# Fitting a helical minibinder to a DUF5071 protein

The binder covers a mostly helical surface of its target, a DUF5071 domain-containing protein from Paenibacillus. Leucines, valines and aromatic residues share this surface with polar and charged side chains. The binder is a 93-residue minibinder that meets it with two helices. All structures and binding effects described here are computed, not measured.

Target sequence: MAAGYKLAYSRKVCNLLLTVPKETVPYVAEVLNGGDDIWKEWCLQCYVSQLPEEFRHPLETQIQRIAYNPTKGEELEEVHITARELLKDFS

Starting binder: DEEEDEEEEEEIIKEFEKLGDAFVEAKKEIEEIDEEDEEEKEILRLKLNSLIGIIFELQKKLIRIWYRRERRRRRRRRRKEEEEEEKKKKKKQ

The two are predicted to dock like this:
Amino acid sequence: MAAGYKLAYSRKVCNLLLTVPKETVPYVAEVLNGGDDIWKEWCLQCYVSQLPEEFRHPLETQIQRIAYNPTKGEELEEVHITARELLKDFS
Amino acid sequence: DEEEDEEEEEEIIKEFEKLGDAFVEAKKEIEEIDEEDEEEKEILRLKLNSLIGIIFELQKKLIRIWYRRERRRRRRRRRKEEEEEEKKKKKKQ
């Protein structure tokens, strides 16, 4: 697993976008409805995992769908595992 | 491929630095605007949304570059392991 400079850069971007969650969450919702499973995984791991509770509601239905009814692509990228972990934290 | 990914990565990082500055300035302008000036506030929010979209797309490209790099590293490691297994077979024979 490559940690360090590039991972820190992803965290910088996520932290910046977390300052404007109202405006950013619609973009994340669009990602979760799309077909880019690698991108879904990073959005859940980096962004949604740190998202304040009051901004999570619009994403819950898709996170539940991924957790319990994933596509094959979502299984390959382990998005469903990340989604299940997030749902534990949501309750 | 590898060289093209590295060039694209460098360009994206430079663009992130410029966009990060613009993002911070736009957020600051929205926070400093008189609350009576709703039309100007809306214009700045649309600008902020545009910046968010661009940042989001650039981050997506960067993640794909890193993912391709990781896949290449895994393939090289697997081939090395196969070569070592074949060397062990030859030694036993």
């Amino acid at each position: 697993m490559a940690a360090g400079y590039k991972l820190a850069y992803s965290r910088k971007v996520c932290n910046l976008l977390l300052t404007v969650p109202k405006e950013t969450v619609p973009y994340v919702a669009e990602v979760l409805n799309g077909g880019d499973d690698i991108w879904k995984e990073w959005c859940l791991q980096c962004y949604v995992s740190q998202l304040p509770e009051e901004f999570r509601h619009p994403l819950e239905t898709q996170i539940q769908r991924i957790a319990y009814n994933p596509t094959k692509g979502e299984e390959l990228e382990e998005v469903h595992i990340t989604a299940r972990e997030l749902l534990k934290d949501f309750s | 491929d590898e060289e093209e990914d590295e060039e694209e990565e460098e360009e994206i990082i430079k663009e992130f630095e410029k966009l990060g500055d613009a993002f911070v300035e736009a957020k600051k302008e929205i926070e400093e605007i008189d609350e009576e000036d709703e039309e100007e506030k809306e214009i700045l929010r649309l600008k902020l949304n545009s910046l968010i979209g661009i940042i989001f797309e650039l981050q997506k490209k960067l993640i794909r570059i890193w993912y391709r790099r990781e896949r290449r590293r895994r393939r090289r490691r697997r081939r090395k392991e196969e070569e070592e297994e074949e060397k062990k077979k030859k030694k036993k024979q």

Every substitution is in the binder. Each mutant is made from and compared with the reference, the best design so far, which is initially the starting binder.

## F23->Y + F56->T

Problem: F23 in helix 1 rests on target L16 and V20. F56 in helix 2 sits among target L17, Y27, V28, V31, W39 and C43. Is F23->Y + F56->T neutral for binding?

Solution: No, it is predicted to be highly detrimental. No reliable bound arrangement emerges. Replacing a large ring with threonine in nonpolar surroundings is a plausible cause, but the substitutions' effects cannot be separated.

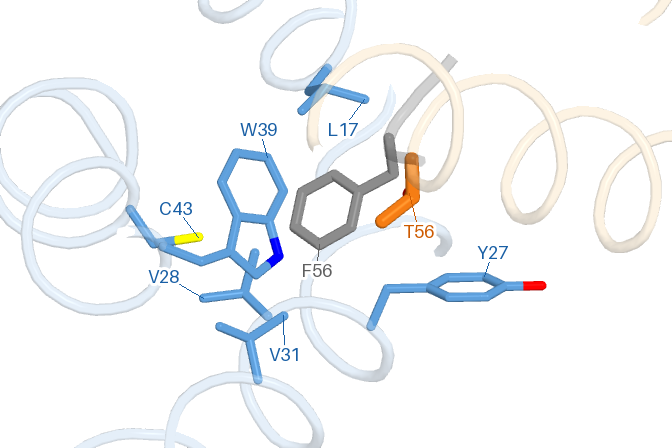
F56->T, with the old side chain gray, the new one orange, and target residues including L17, Y27 and W39 blue. Here and below, any dashes link polar atoms that lie close in one sampled model; a bond that most other predictions lack is treated as absent in the text.

## K60->R

Problem: K60 in helix 2 forms a salt bridge with target D36 and lies against target W39. Does K60->R raise, lower or preserve binding?

Solution: It raises predicted binding, and this mutant becomes the reference. R60 keeps the same partners, so the contacts alone do not explain the gain. Its flat guanidinium group may suit both the carboxylate and the indole ring better.

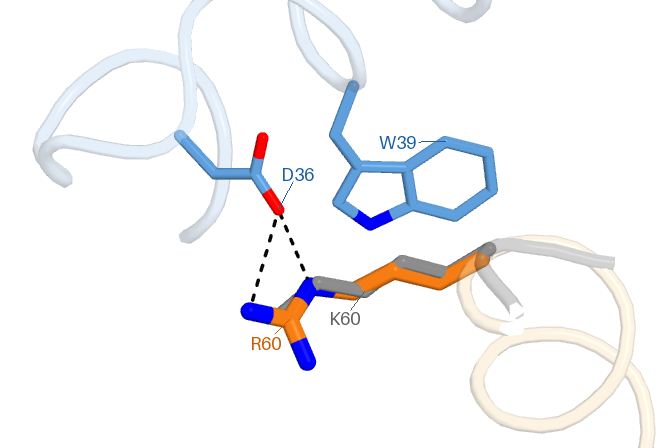
K60->R beside target D36 and W39.

## F56->L

Problem: F56 occupies the hydrophobic patch around target L17, Y27 and W39. After F56->L, does the binder bind more or less avidly?

Solution: Apparently neither; predicted binding is about the same, and the reference keeps F56. L56 touches target L17, Y27 and W42. Nearby, binder I52 gains target T24, while binder Q59 and I63 lose target W39. Leucine and some local repacking may together make up for the ring.

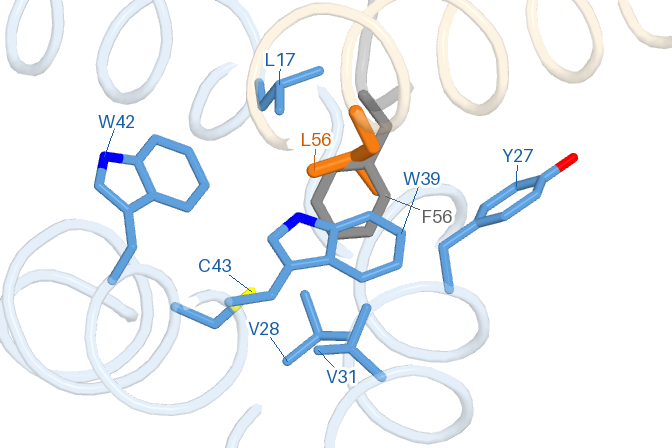
F56->L among target L17, Y27, W39 and W42.

## R64->Y

Problem: R64 in helix 2 forms a salt bridge with target D36. Does the R64->Y mutant bind more tightly or more loosely than the reference?

Solution: Neither; it is expected to bind about as well, and R64 stays. Y64 hydrogen-bonds to target D36 and leans on both it and I38, which may offset the lost charge pairing.

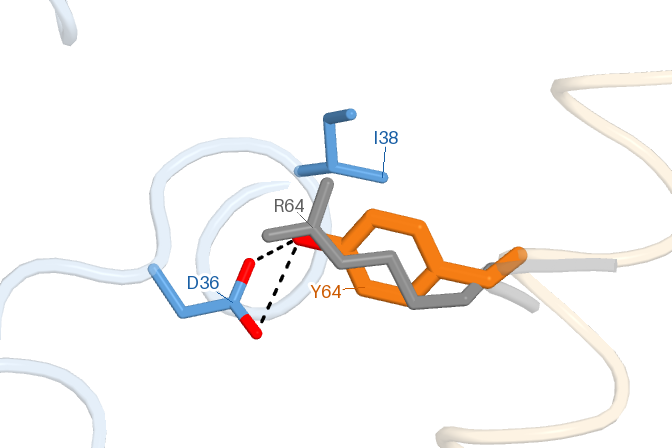
R64->Y beside target D36 and I38.

## K27->A

Problem: K27 in helix 1 lies against target V20, a loop residue. Does binding go down after K27->A?

Solution: Yes, computed binding goes down. A27 makes no lasting contact with the target, probably because a methyl group cannot span the gap that lysine's long chain crosses.

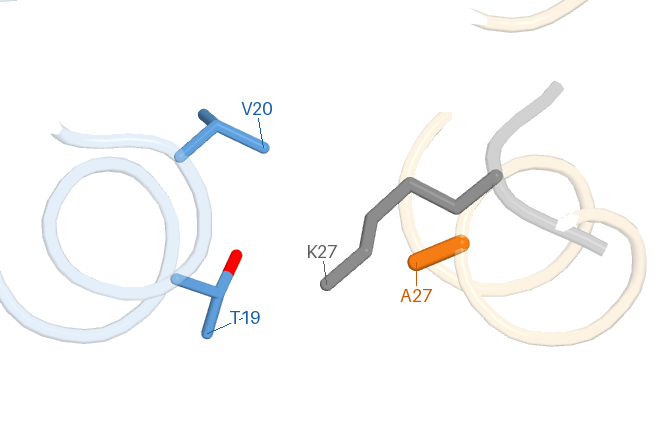
K27->A near target T19 and V20.

## R60->Y

Problem: R60 pairs with target D36 and rests on target W39. Does R60->Y affect binding?

Solution: It seems to: modelled binding weakens. Y60 touches both partners, but a hydrogen bond replaces the salt bridge. Lysine and arginine both form that bridge, suggesting that positive charge is useful here.

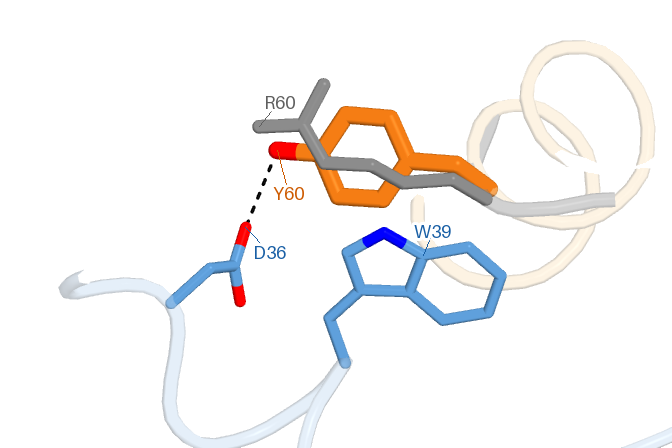
R60->Y beside target D36 and W39.

## F23->Q

Problem: F23 covers target L16 and V20. Is F23->Q a neutral change?

Solution: No, it is predicted to be detrimental. Q23 touches target L16 and hydrogen-bonds to its backbone but loses V20, while binder K27 gains a hydrogen bond to the backbone of target T19. These polar contacts apparently do not repay the lost hydrophobic cover.

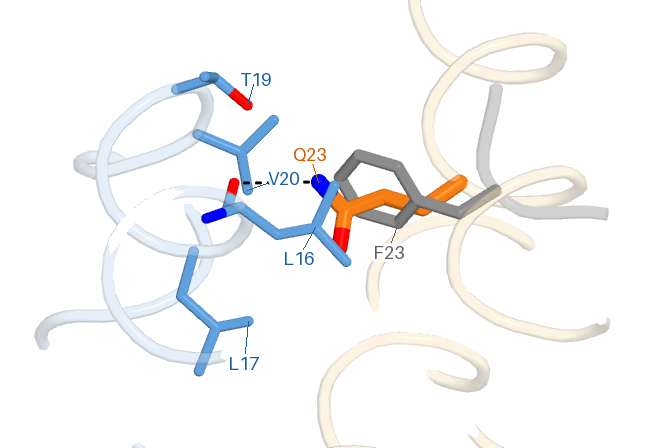
F23->Q with target L16, L17, T19 and V20.

## I13->Y + F23->L

Problem: In helix 1, I13 contacts target Y9, and F23 contacts target L16 and V20. Indicate whether I13->Y + F23->L raises, lowers or preserves binding.

Solution: It lowers predicted binding. Y13 only grazes target Y9, and L23 keeps target V20 but loses L16. A new salt bridge joins binder E17 to target K12, but poorer packing at either substituted position may outweigh it.

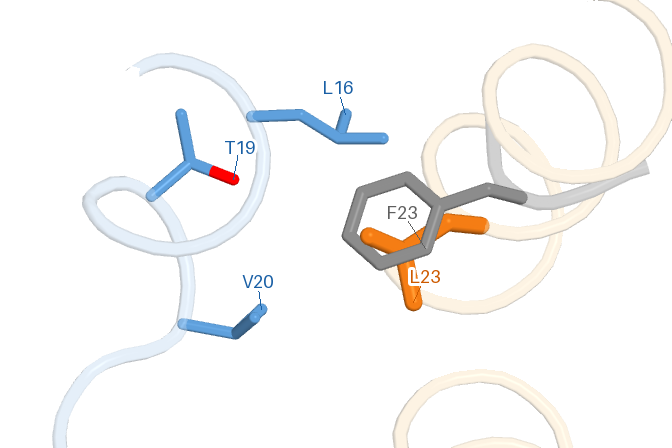
F23->L near target L16, T19 and V20.

## I52->Y + Q59->R + Y67->E

Problem: Along helix 2, I52 touches target L17, V20, E23 and Y27. Q59 hydrogen-bonds to target S10 and meets V13, W39 and W42. Y67 touches target I38 and hydrogen-bonds to E77. After I52->Y + Q59->R + Y67->E, is binding more or less avid?

Solution: Far less avid, by prediction, and the binder cannot be placed with confidence. Crowding at 52, a buried charge at 59 and repulsion between binder E67 and target E77 are all possible, but none is tested alone.

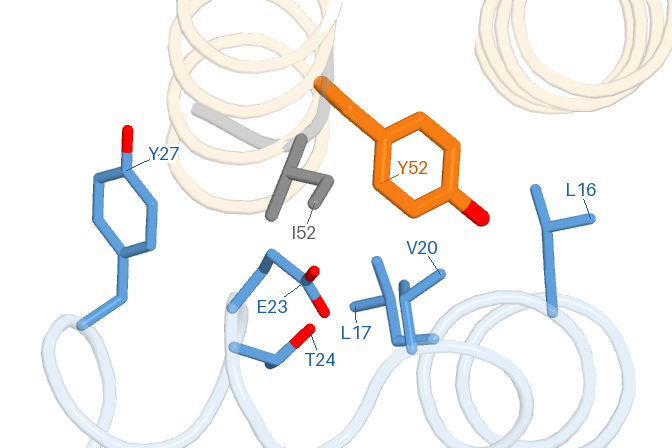
I52->Y, laid onto the reference's pose, with target L17, V20, E23 and Y27.

## F56->I

Problem: F56 reaches target L17, Y27, V28, V31, W39 and C43. Does the F56->I mutant bind more tightly or more loosely than the reference?

Solution: More loosely, according to the prediction. I56 retains only target L17, Y27 and W39, and binder I52 loses target L17. Since the equally sized leucine is tolerated, shape probably matters: isoleucine branches next to the backbone and may fit less well.

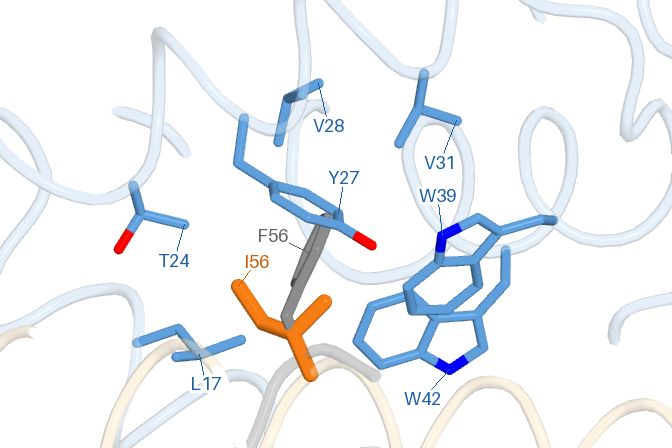
F56->I among target L17, Y27 and W39.

## F56->S

Problem: The F56 ring lies among target side chains including L17, V28 and W39. Does binding drop after F56->S?

Solution: Yes, predicted binding drops steeply, leaving no dependable complex to inspect. Small, polar serine probably leaves the hydrophobic patch unfilled.

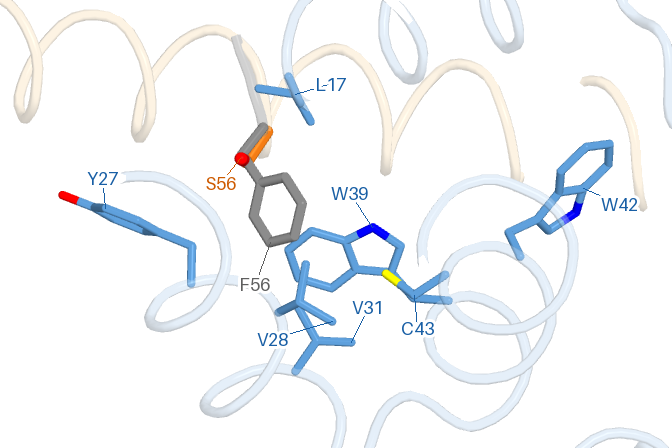
F56->S with target L17, Y27, V28 and W39.

## F56->Y

Problem: The target neighbours of F56 include Y27, V28, V31 and C43. Does F56->Y affect binding?

Solution: It seems to: computed binding weakens greatly, and the binder's placement becomes uncertain. Tyrosine adds only a hydroxyl, which may lack room or a hydrogen-bond partner in this pocket.

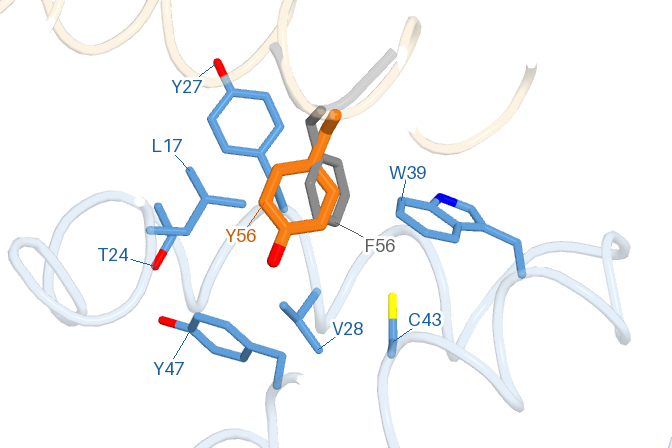
F56->Y among target Y27, V28, W39, C43 and Y47.

## R45->M + I55->L + Q59->L

Problem: In the reference's helix 2, R45 has no stable target contact, and I55 only brushes target V13, L16 and L17. Q59 hydrogen-bonds to target S10 and touches V13, W39 and W42. Is R45->M + I55->L + Q59->L neutral?

Solution: No, it is predicted to be beneficial, and all three substitutions enter the reference. M45 meets target E23, L55 settles against target V13 and L17, and L59 keeps glutamine's partners without the hydrogen bond. Binder F56 trades target V28, V31 and C43 for T24 and Y47. Better hydrophobic packing is the likely reason, though no single substitution can be credited.

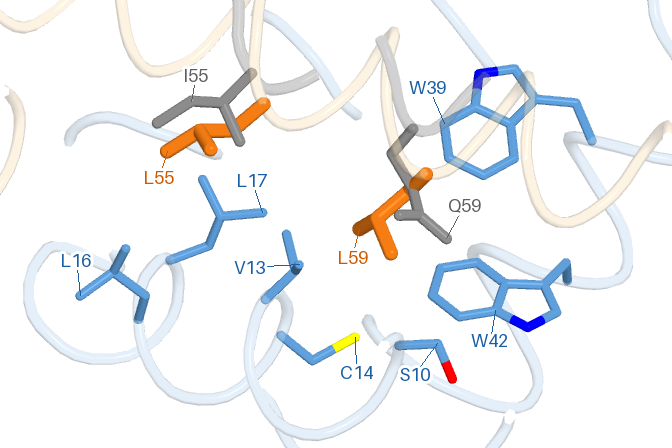
Q59->L + I55->L with target S10, V13, L17, W39 and W42.

## E9->Q + F23->L

Problem: E9 in helix 1 lies against target K6, and F23 against target L16 and V20. Does E9->Q + F23->L raise, lower or preserve binding?

Solution: It lowers modelled binding. Q9 adds a hydrogen bond to target K6, while L23 holds target L16 but loses V20. As in the earlier L23 mutant, leucine seems too small to cover both, although Q9 may also contribute to the decline.

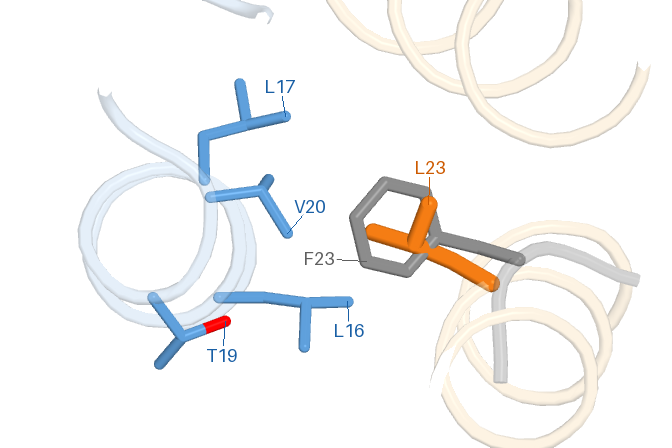
F23->L beside target L16, L17, T19 and V20.

## L62->F + R64->H

Problem: L62 in helix 2 only skims target Y9, and R64 forms a salt bridge with target D36. After L62->F + R64->H, does the binder bind more or less avidly?

Solution: More avidly, the prediction suggests, and this mutant becomes the reference. F62 reaches target K6 and S10. H64 hydrogen-bonds to target D36 and rests against it and I38. Similar contacts from Y64 are neutral, which hints that F62 helps, but neither substitution is isolated.

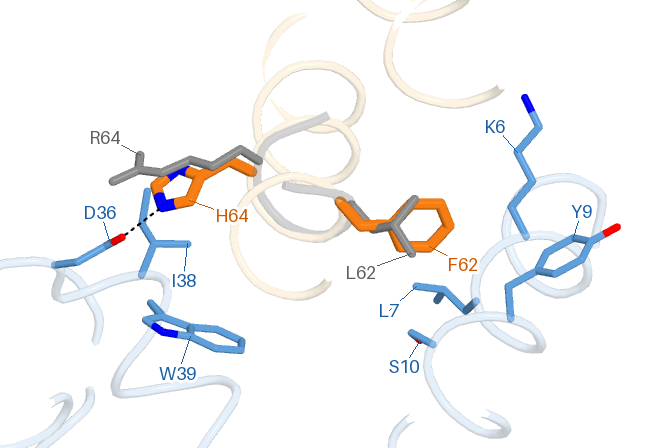
L62->F + R64->H with target K6, S10, D36 and I38.

## E17->F + F23->Q + L59->I

Problem: E17 in helix 1 grazes target Y9, F23 covers target L16, L17 and V20, and L59 contacts target S10, V13, W39 and W42. Does the E17->F + F23->Q + L59->I mutant bind more tightly or more loosely?

Solution: It is expected to bind far more loosely. F17 still hardly reaches target Y9, Q23 keeps only target L16, and I59 loses target S10 and W39. F23->Q is unfavorable alone in an earlier reference, and poorer packing at 59 may compound it.

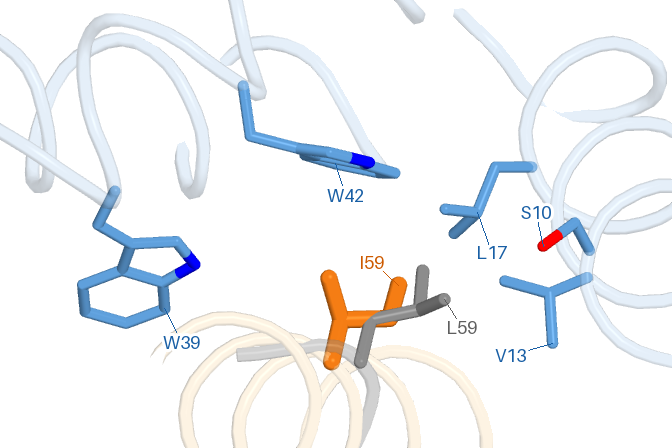
L59->I among target S10, V13, W39 and W42.

## E9->L + W66->R

Problem: E9 now forms a salt bridge with target K6, and W66 in helix 2 rests on target L7. Does E9->L + W66->R affect binding?

Solution: It doesn't appear to: predicted binding is about level, and the reference stands. L9 and R66 only brush those partners, while binder E57 gains a hydrogen bond to target Y27. These edge contacts may matter little, or gains elsewhere may compensate.

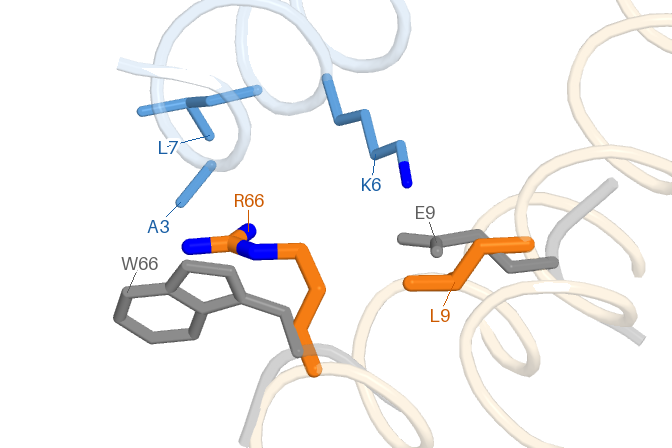
E9->L + W66->R near target A3, K6 and L7.

## What this target wants from a binder

The best design carries R45->M + I55->L + Q59->L + K60->R + L62->F + R64->H. It is predicted to bind far better than the starting binder, with a confidently modelled interface.

Final binder: DEEEDEEEEEEIIKEFEKLGDAFVEAKKEIEEIDEEDEEEKEILMLKLNSLIGILFELLRKFIHIWYRRERRRRRRRRRKEEEEEEKKKKKKQ

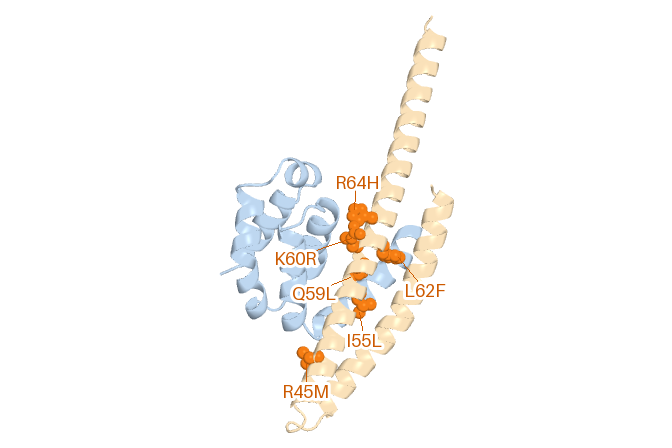
The final complex, with the target pale blue, the binder pale orange and side chains that differ from the start as orange spheres.

The predictions favor a hydrophobic stripe on binder helix 2, where I52, L55, F56 and L59 cover target V13, L17, Y27, W39 and W42. Position 56 takes phenylalanine or leucine. On helix 1, they favor phenylalanine at 23 to span target L16 and V20, and lysine's reach at 27.

Beside target D36, arginine is the preferred residue tested at binder position 60, whereas 64 also accepts a ring that can hydrogen-bond. M45, L55, L59, F62 and H64 are supported only in combination, and positions 9 and 66 appear permissive.

The predictions disfavor serine, isoleucine or tyrosine at 56, smaller side chains at 23, alanine at 27 and tyrosine at 60. They also caution against giving up hydrophobic cover at 23 for an added hydrogen bond.